Changing a nanobody against a TusA family sulfurtransferase, one residue at a time

The target is a sulfurtransferase TusA family protein from Planctomycetales.

Target sequence: MTSETLDCQGMSCPMPIVEITKKVKSMESGQTLEVLATDLAFKLDVEAWSRRTGNELMSFDDGEIKKAIIQIT

Starting nanobody (VHH), numbered sequentially along the chain: QVQLQESGGGLVQPGGSLRLSCAASGSTSNIIGMGWYRQPPGKQREWVATIIEGIIELYADSVKGRFAISRDNAKNTVYLQMNDLKPEDTAVYYCNAFDDEHISWGQGTQVTVSS

This is the structural model for those sequences.
């Protein structure tokens, strides 16, 4: 498995999810993506994205800088 | 390369409904998502709703529960169903579409909510 990082800090809705969707198109099943964001809605948005796309939200750290770990399926 | 044409704007009373449409033409196979922004009088353009890959619906807090975005993939058209309209929803509504590198914008359609 390989890890990739996507920095969405400073972006507002819907841009972090847009960028995740774009990035995932270049990734393969089994890879992981770490996403950094600061938007307050990011947790709810990425959870919805995970449910709708079937990619797994492995973890979410809801600190000052929010960090999601997504596994591509 | 994507052209966007909005329609469906108009004058409506508070509590009323409108449905906006945005038809995409041109190189539409690369579109990742489509959405709606609005510009209230004298204010900056603000995000309203986005639908990503036809299935992921995202909404601004001010419209959640009142507006619904959807896409008809066969027609390359996105819709915004606006219910329980309020005077503060008055704005020019702009459709956009985005792919990997570019955002395309429509010309806008006026929505006015007034008694």
């Amino acid at each position: 498995m390989t890890s990739e990082t996507l920095d969405c800090q400073g972006m507002s809705c819907p841009m972090p999810i847009v960028e995740i969707t774009k990035k995932v198109k270049s990734m393969e099943s089994g890879q992981t993506l770490e996403v950094l964001a600061t938007d307050l809605a990011f947790k709810l948005d990425v959870e919805a994205w995970s449910r709708r796309t079937g990619n797994e939200l492995m973890s979410f750290d809801d600190g000052e800088i929010k960090k999601a770990i997504i596994q591509i399926t | 390369q994507v052209q966007l044409q909005e329609s469906g704007g108009g004058l409506v009373q508070p509590g009323g409904s409108l449905r906006l449409s945005c038809a995409a033409s041109g190189s539409t196979s690369n579109i990742i998502g489509m959405g709606w922004y609005r510009q209230p009088p004298g204010k900056q353009r603000e995000w309203v709703a986005t639908i990503i890959e036809g299935i992921i619906e995202l909404y601004a807090d001010s419209v959640k529960g009142r507006f619904a975005i959807s896409r008809d993939n066969a027609k390359n058209t996105v819709y915004l169903q606006m219910n329980d309209l309020k005077p503060e929803d008055t704005a020019v509504y702009y459709c956009n579409a985005f792919d990997d590198e570019h955002i395309s914008w429509g010309q806008g359609t006026q929505v006015t909510v007034s008694s």

Nothing here is measured: the structures are computed, and each effect on binding reflects how a prediction model judges the interface.

Q: What happens when the nanobody's Ile56, in CDR2, is changed to Ser?

A: Predicted affinity decreases. Ile56 rests against the target's Trp49 and Arg52, and with Ser the mutant cannot be placed reliably on the target. A small polar side chain probably covers too little of the tryptophan ring and the arginine's carbon chain. Ile56 stays.

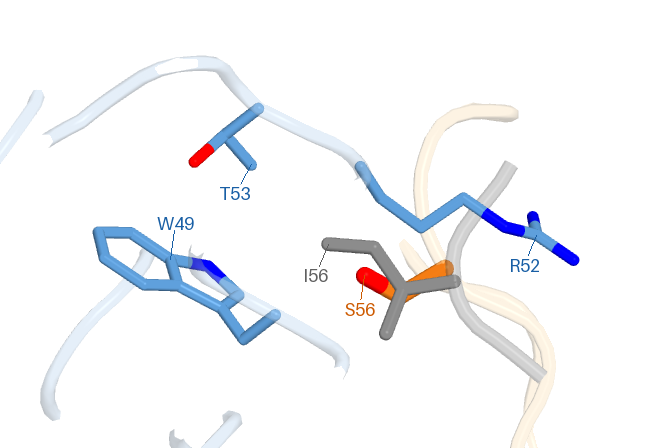
Ile56 to Ser, with the old side chain in gray, the new one in orange, and target residues Trp49, Arg52 and Thr53 in blue. Here and below, any dashes link polar atoms that lie close in one sampled model; a bond that most other predictions lack is treated as absent in the text.

Q: How does the nanobody fare with Ile52 to Thr, also in CDR2?

A: This mutant is expected to be a much weaker binder. Ile52 lies on a largely nonpolar patch of target helix formed by Ile17, Val18 and Thr21, whereas the mutant has no dependable modelled position. Thr is branched like Ile but shorter and carries a hydroxyl, so the patch likely needs the fuller hydrocarbon side chain. The change is dropped.

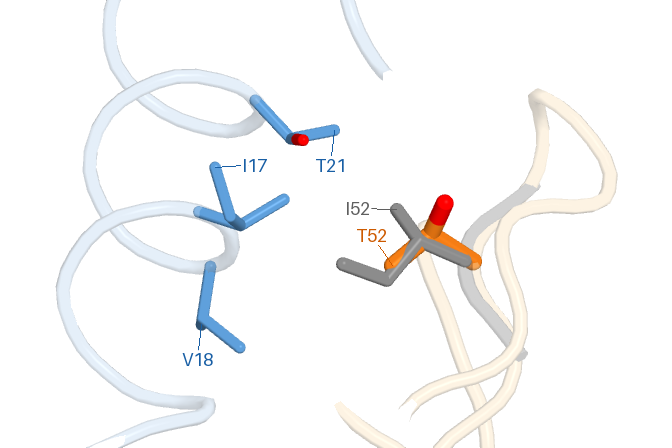
Ile52 to Thr, with the target's Ile17, Val18 and Thr21.

Q: What does Leu58 to Lys do in the nanobody's CDR2?

A: It is predicted to impair binding severely. Leu58 touches the target's Pro14, Ile17 and Asp45. Lys might seem a natural partner for Asp45, but no convincing complex emerges. The cost of putting a charge beside Pro14 and Ile17 may outweigh any attraction to the acid, and Leu58 is retained.

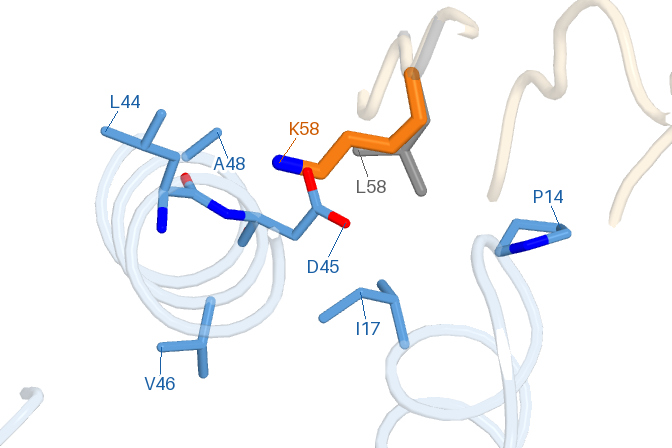
Leu58 to Lys, laid onto the earlier design's pose, with target residues including Pro14, Ile17 and Asp45.

Q: What if the nanobody's Ile52 is changed to Phe?

A: Predicted affinity falls sharply, so Ile52 remains. Where Ile fits against the target's Ile17, Val18 and Thr21, Phe leaves the docking uncertain. Together with the Thr mutant, this suggests that shape matters as well as hydrophobicity, and that a rigid ring is too much for the space.

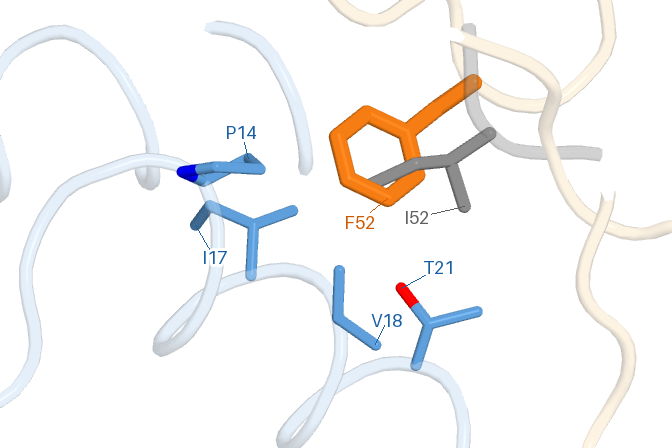
Ile52 to Phe, with the target's Pro14, Ile17, Val18 and Thr21.

Q: How does Thr50 to Tyr, in CDR2, affect the nanobody?

A: The change is computed to be unfavorable and is not kept. Both Thr and Tyr contact Pro14 in a target loop, so the contacts alone do not explain the result. The larger side chain may be harder to accommodate.

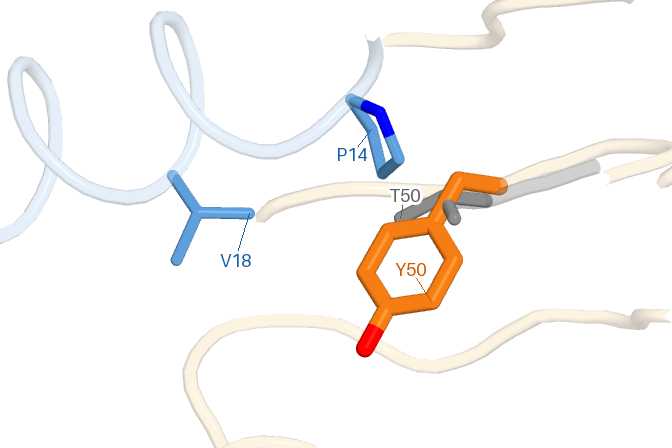
Thr50 to Tyr, with the target's Pro14 and Val18.

Q: In the nanobody's CDR1, what comes of Ile32 to Asp?

A: A weaker binder is expected, and the starting nanobody is still the best design so far. Ile32 leans on the target's Thr21, Lys22 and Lys25, while the Asp mutant finds no clear placement. Lysines have long nonpolar stems, and this position may meet those stems more than the charged tips.

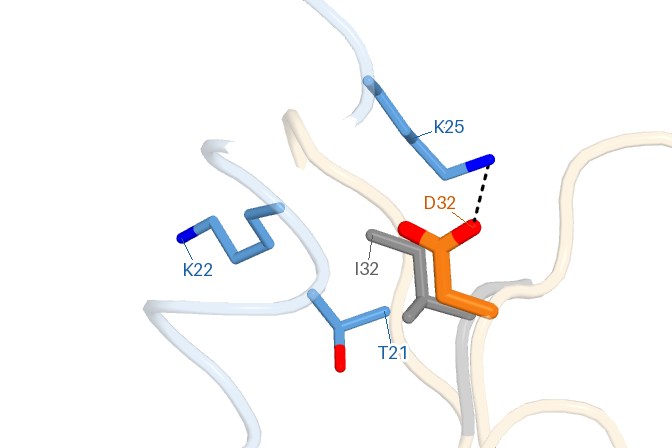
Ile32 to Asp, with the target's Thr21, Lys22 and Lys25.

Q: What about Ile32 to Val at the same position?

A: Predicted affinity increases. Val keeps the contacts with the target's Thr21 and Lys22 but no longer reaches Lys25. That lysine also switches its salt bridge from the nanobody's Glu53 to Asp100. A shorter nonpolar side chain may let this region settle more comfortably. Val32 is carried forward in the best design so far.

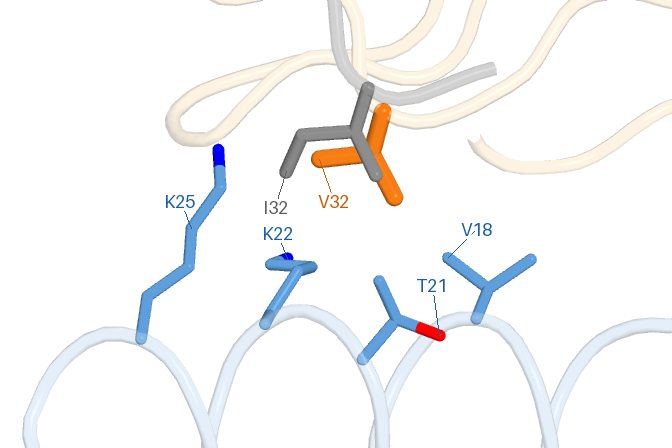
Ile32 to Val, with the target's Val18, Thr21, Lys22 and Lys25.

Q: With Val32 in place, what does Asp100 to Leu do in the nanobody's CDR3?

A: It is predicted to impair binding. Asp's salt bridge to the target's Lys25 gives way to Leu lying against Lys22 and Lys25, with a backbone hydrogen bond to Lys22. Elsewhere on the nanobody, Glu53 regains its bridge to Lys25, Val32 shifts from Lys22 to Lys25, and Phe98 loses the target's Pro14 and Met15. These shifts suggest a less favorable seating overall. Asp100 stays.

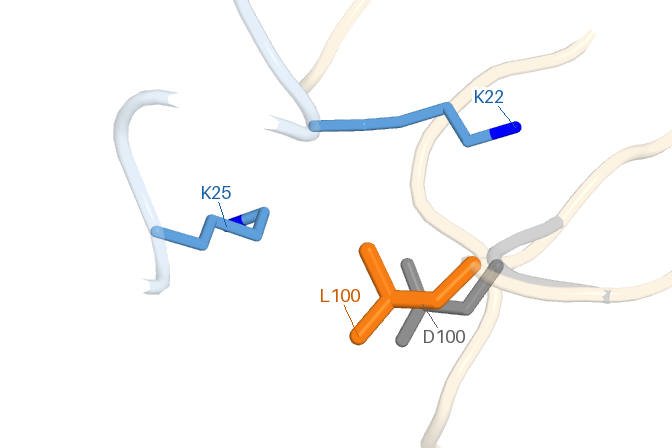
Asp100 to Leu, with the target's Lys22 and Lys25.

Q: How does the nanobody respond to Glu53 to Leu in CDR2?

A: This mutant is expected to be a stronger binder. Both side chains touch the target's Thr21, so no new contact explains the gain. Glu53 has no salt bridge in the Val32 design, and replacing an unpaired charge with hydrocarbon plausibly makes that contact less costly. Leu53 joins Val32 in the best design so far.

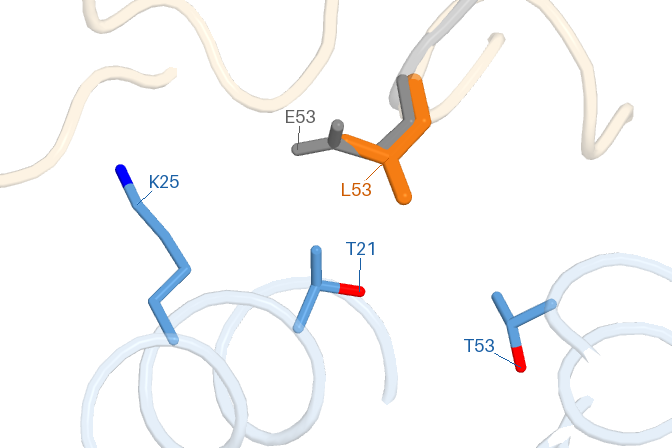
Glu53 to Leu, with the target's Thr21, Lys25 and Thr53.

Q: What follows from changing the nanobody's Leu53 to Thr?

A: Predicted affinity decreases. Leu sits against the target's Thr21, but the shorter Thr only grazes it. Reach seems to matter here, and Leu53 is kept.

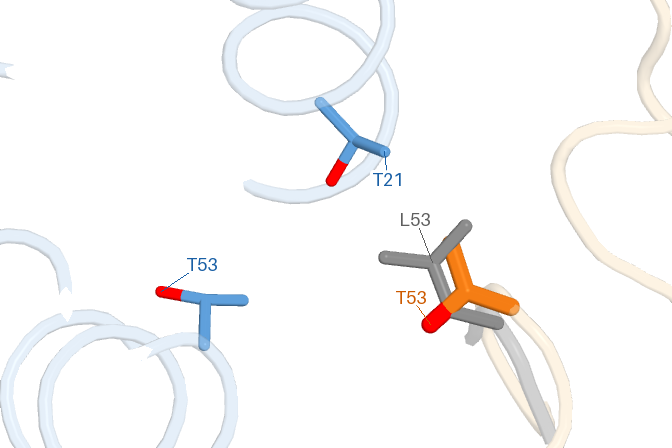
The nanobody's Leu53 to Thr, with the target's Thr21 and Thr53.

Q: And what follows from Leu53 to Tyr?

A: The change is computed to be strongly unfavorable. In place of Leu's contact with the target's Thr21, there is no trustworthy arrangement to inspect. Tyr may be too bulky or rigid, which would make a medium nonpolar side chain the best fit among those tried. Leu53 stays.

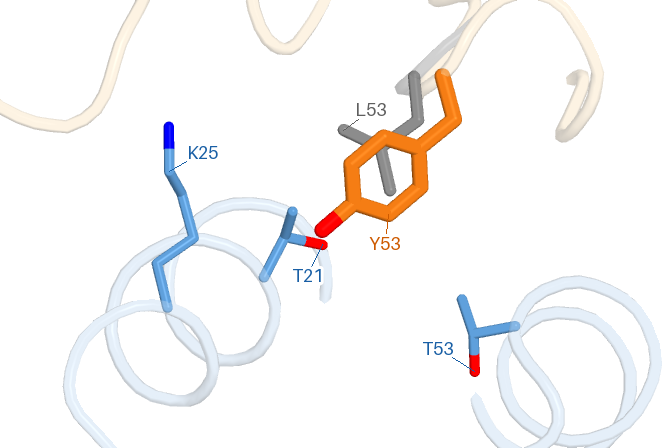
Leu53 to Tyr, with the target's Thr21, Lys25 and Thr53.

Q: What is the effect of Thr50 to Leu in the nanobody?

A: Predicted affinity drops steeply. Leu touches the target's Pro14 as Thr does, but the nanobody's Phe98 loses Pro14 and Met15, while Val32 picks up the target's Lys25. Since Tyr is also unfavorable here, extra bulk may disturb the fit against the target loop. Thr50 is retained.

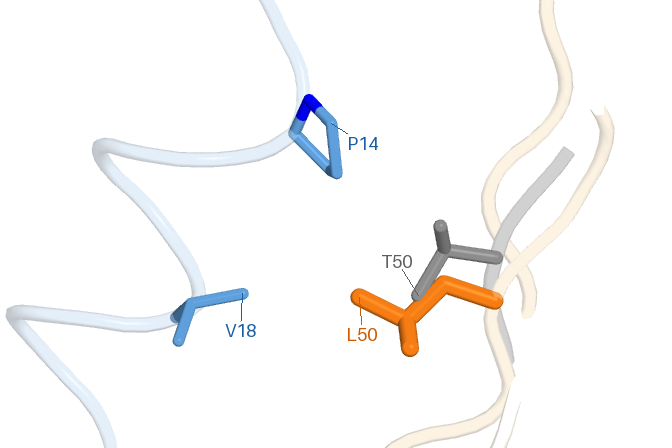
Thr50 to Leu, with the target's Pro14 and Val18.

Q: What happens with Ile56 to Leu in the nanobody?

A: It is predicted to improve binding. Leu preserves the contacts with the target's Trp49 and Arg52 and adds Ala48. Ile and Leu have the same atoms but branch at different points, so the gain probably comes from a closer match in shape to this helix. The best design so far now carries Val32, Leu53 and Leu56.

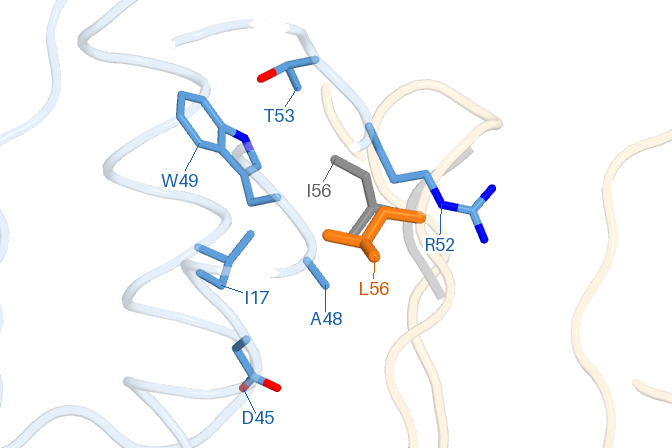
Ile56 to Leu, with target residues including Ala48, Trp49 and Arg52.

Q: How does the nanobody fare with Asp100 to Gln?

A: Predicted affinity is about the same. Gln gives up the salt bridge to the target's Lys25 and keeps the backbone hydrogen bond to Lys22. It also rests against Lys22 and forms a hydrogen bond to that residue's backbone. These contacts may offset the lost bridge, suggesting that a polar residue can serve without a charge. Asp100 remains.

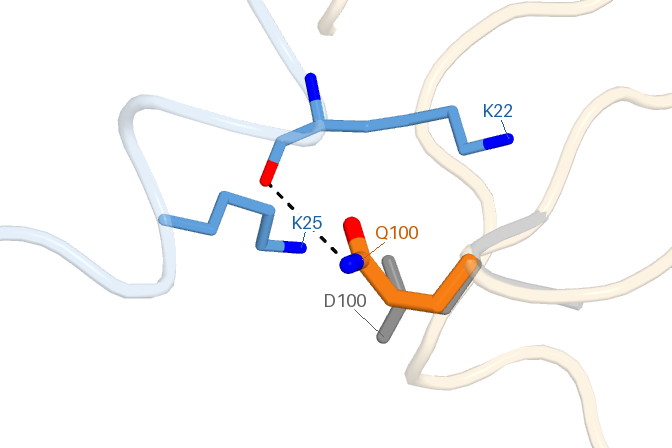
Asp100 to Gln, with the target's Lys22 and Lys25.

Q: What if the nanobody's Leu58 is changed to Phe?

A: The mutant is expected to be a weaker binder. Phe still meets the target's Ile17 and Asp45 but trades Pro14 for Cys13, and the nanobody's Ile52 loses touch with Ile17. The ring appears to fit at its neighbor's expense, and Leu58 stays.

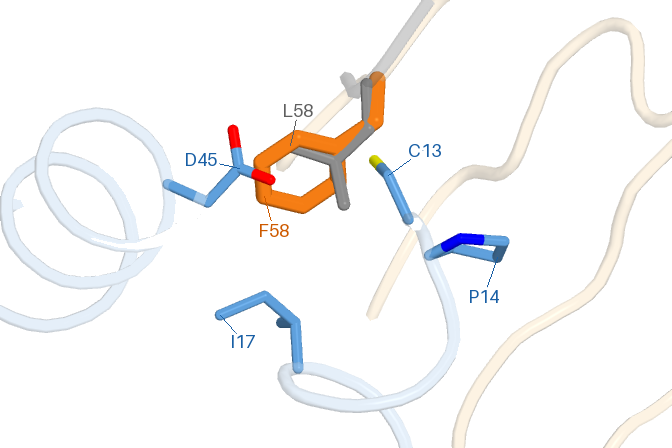
Leu58 to Phe, with the target's Cys13, Pro14, Ile17 and Asp45.

Q: In the nanobody's CDR3, what does Phe98 to Tyr do?

A: The change is computed to be roughly neutral. Either ring covers the target's Pro14, Met15 and Val18, so the added hydroxyl seems to be tolerated without contributing. Phe98 is kept.

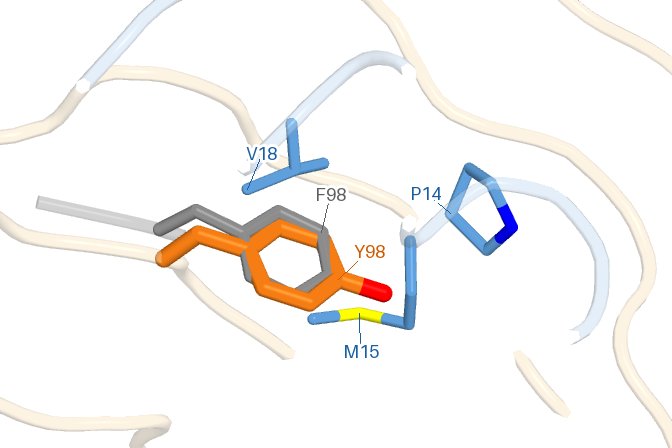
Phe98 to Tyr, with the target's Pro14, Met15 and Val18.

Q: What comes of Glu101 to Tyr, also in CDR3?

A: Predicted binding is essentially unchanged. Neither residue makes a lasting contact with the target, which likely explains the indifference. A salt bridge appears between the nanobody's Glu57 and the target's Arg52, but brings no evident benefit. Glu101 stays.

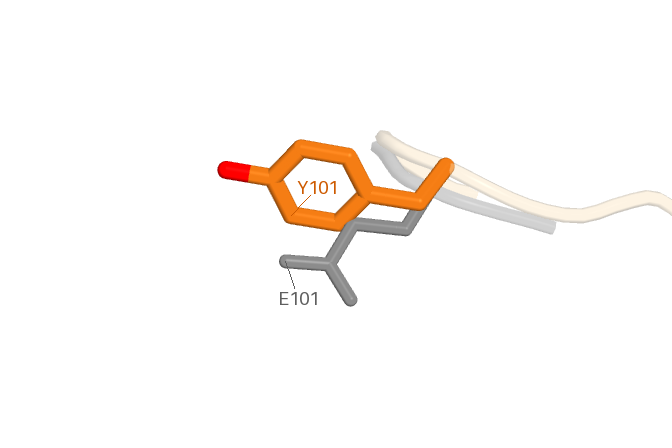
Glu101 to Tyr, with no target residue close enough to be drawn.

Q: How does Leu58 to Val affect the nanobody?

A: Predicted affinity decreases. Leu lies against the target's Pro14, Ile17 and Asp45, whereas Val loses Ile17 and only brushes the others. Val is probably too short to fill the site, and Leu58 is retained.

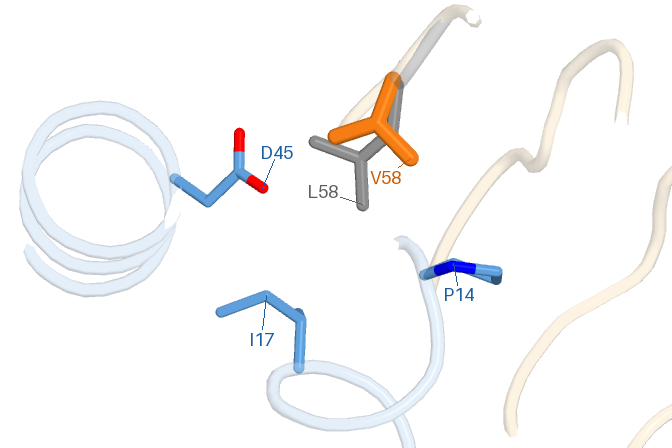
Leu58 to Val, with the target's Pro14, Ile17 and Asp45.

The best design overall combines Ile32 to Val, Glu53 to Leu and Ile56 to Leu. It is expected to be a much stronger binder than the starting nanobody, and its interface is modelled with confidence.

Final sequence: QVQLQESGGGLVQPGGSLRLSCAASGSTSNIVGMGWYRQPPGKQREWVATIILGILELYADSVKGRFAISRDNAKNTVYLQMNDLKPEDTAVYYCNAFDDEHISWGQGTQVTVSS

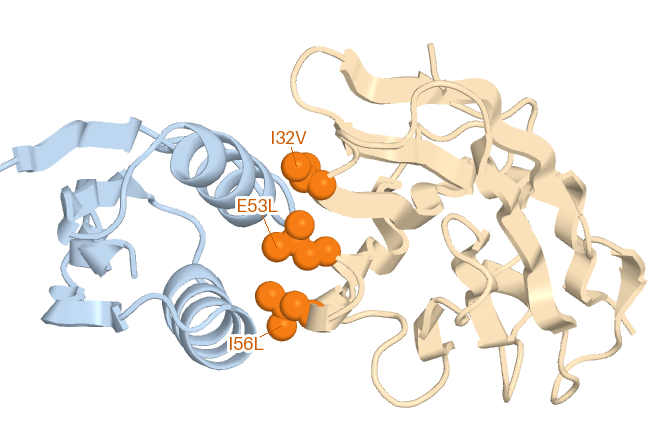
The whole final complex, with the target in pale blue, the nanobody in pale orange, and the side chains that differ from the start as orange spheres.

For this target, the predictions favor closely fitted aliphatic side chains, mostly in CDR2. The nanobody's Ile52 suits the target's Ile17, Val18 and Thr21, and Leu58 suits the target's Pro14, Ile17 and Asp45. Leu is also the preferred residue tried at position 53, against the target's Thr21, and at position 56, against its Ala48, Trp49 and Arg52. Smaller side chains are favored at nanobody positions 32 and 50, Val and Thr respectively.

In CDR3, the predictions accept Phe or Tyr at position 98, over the target's Pro14, Met15 and Val18, and polar Asp or Gln at position 100, beside its Lys22 and Lys25. The nanobody's framework Trp47 touches the target's Cys13 and Pro14, and its Ile55 makes a backbone hydrogen bond to the target's Arg52, but neither position is tested.

The predictions argue against charge at nanobody positions 32, 53 and 58, even with an opposite charge nearby on the target. They also disfavor small polar residues at 52, 53 and 56, aromatic rings at 50, 52, 53 and 58, Leu at 50 or 100, and the shorter Val at 58. Nonpolar chemistry is favored where the side chain's length and branching also match the site.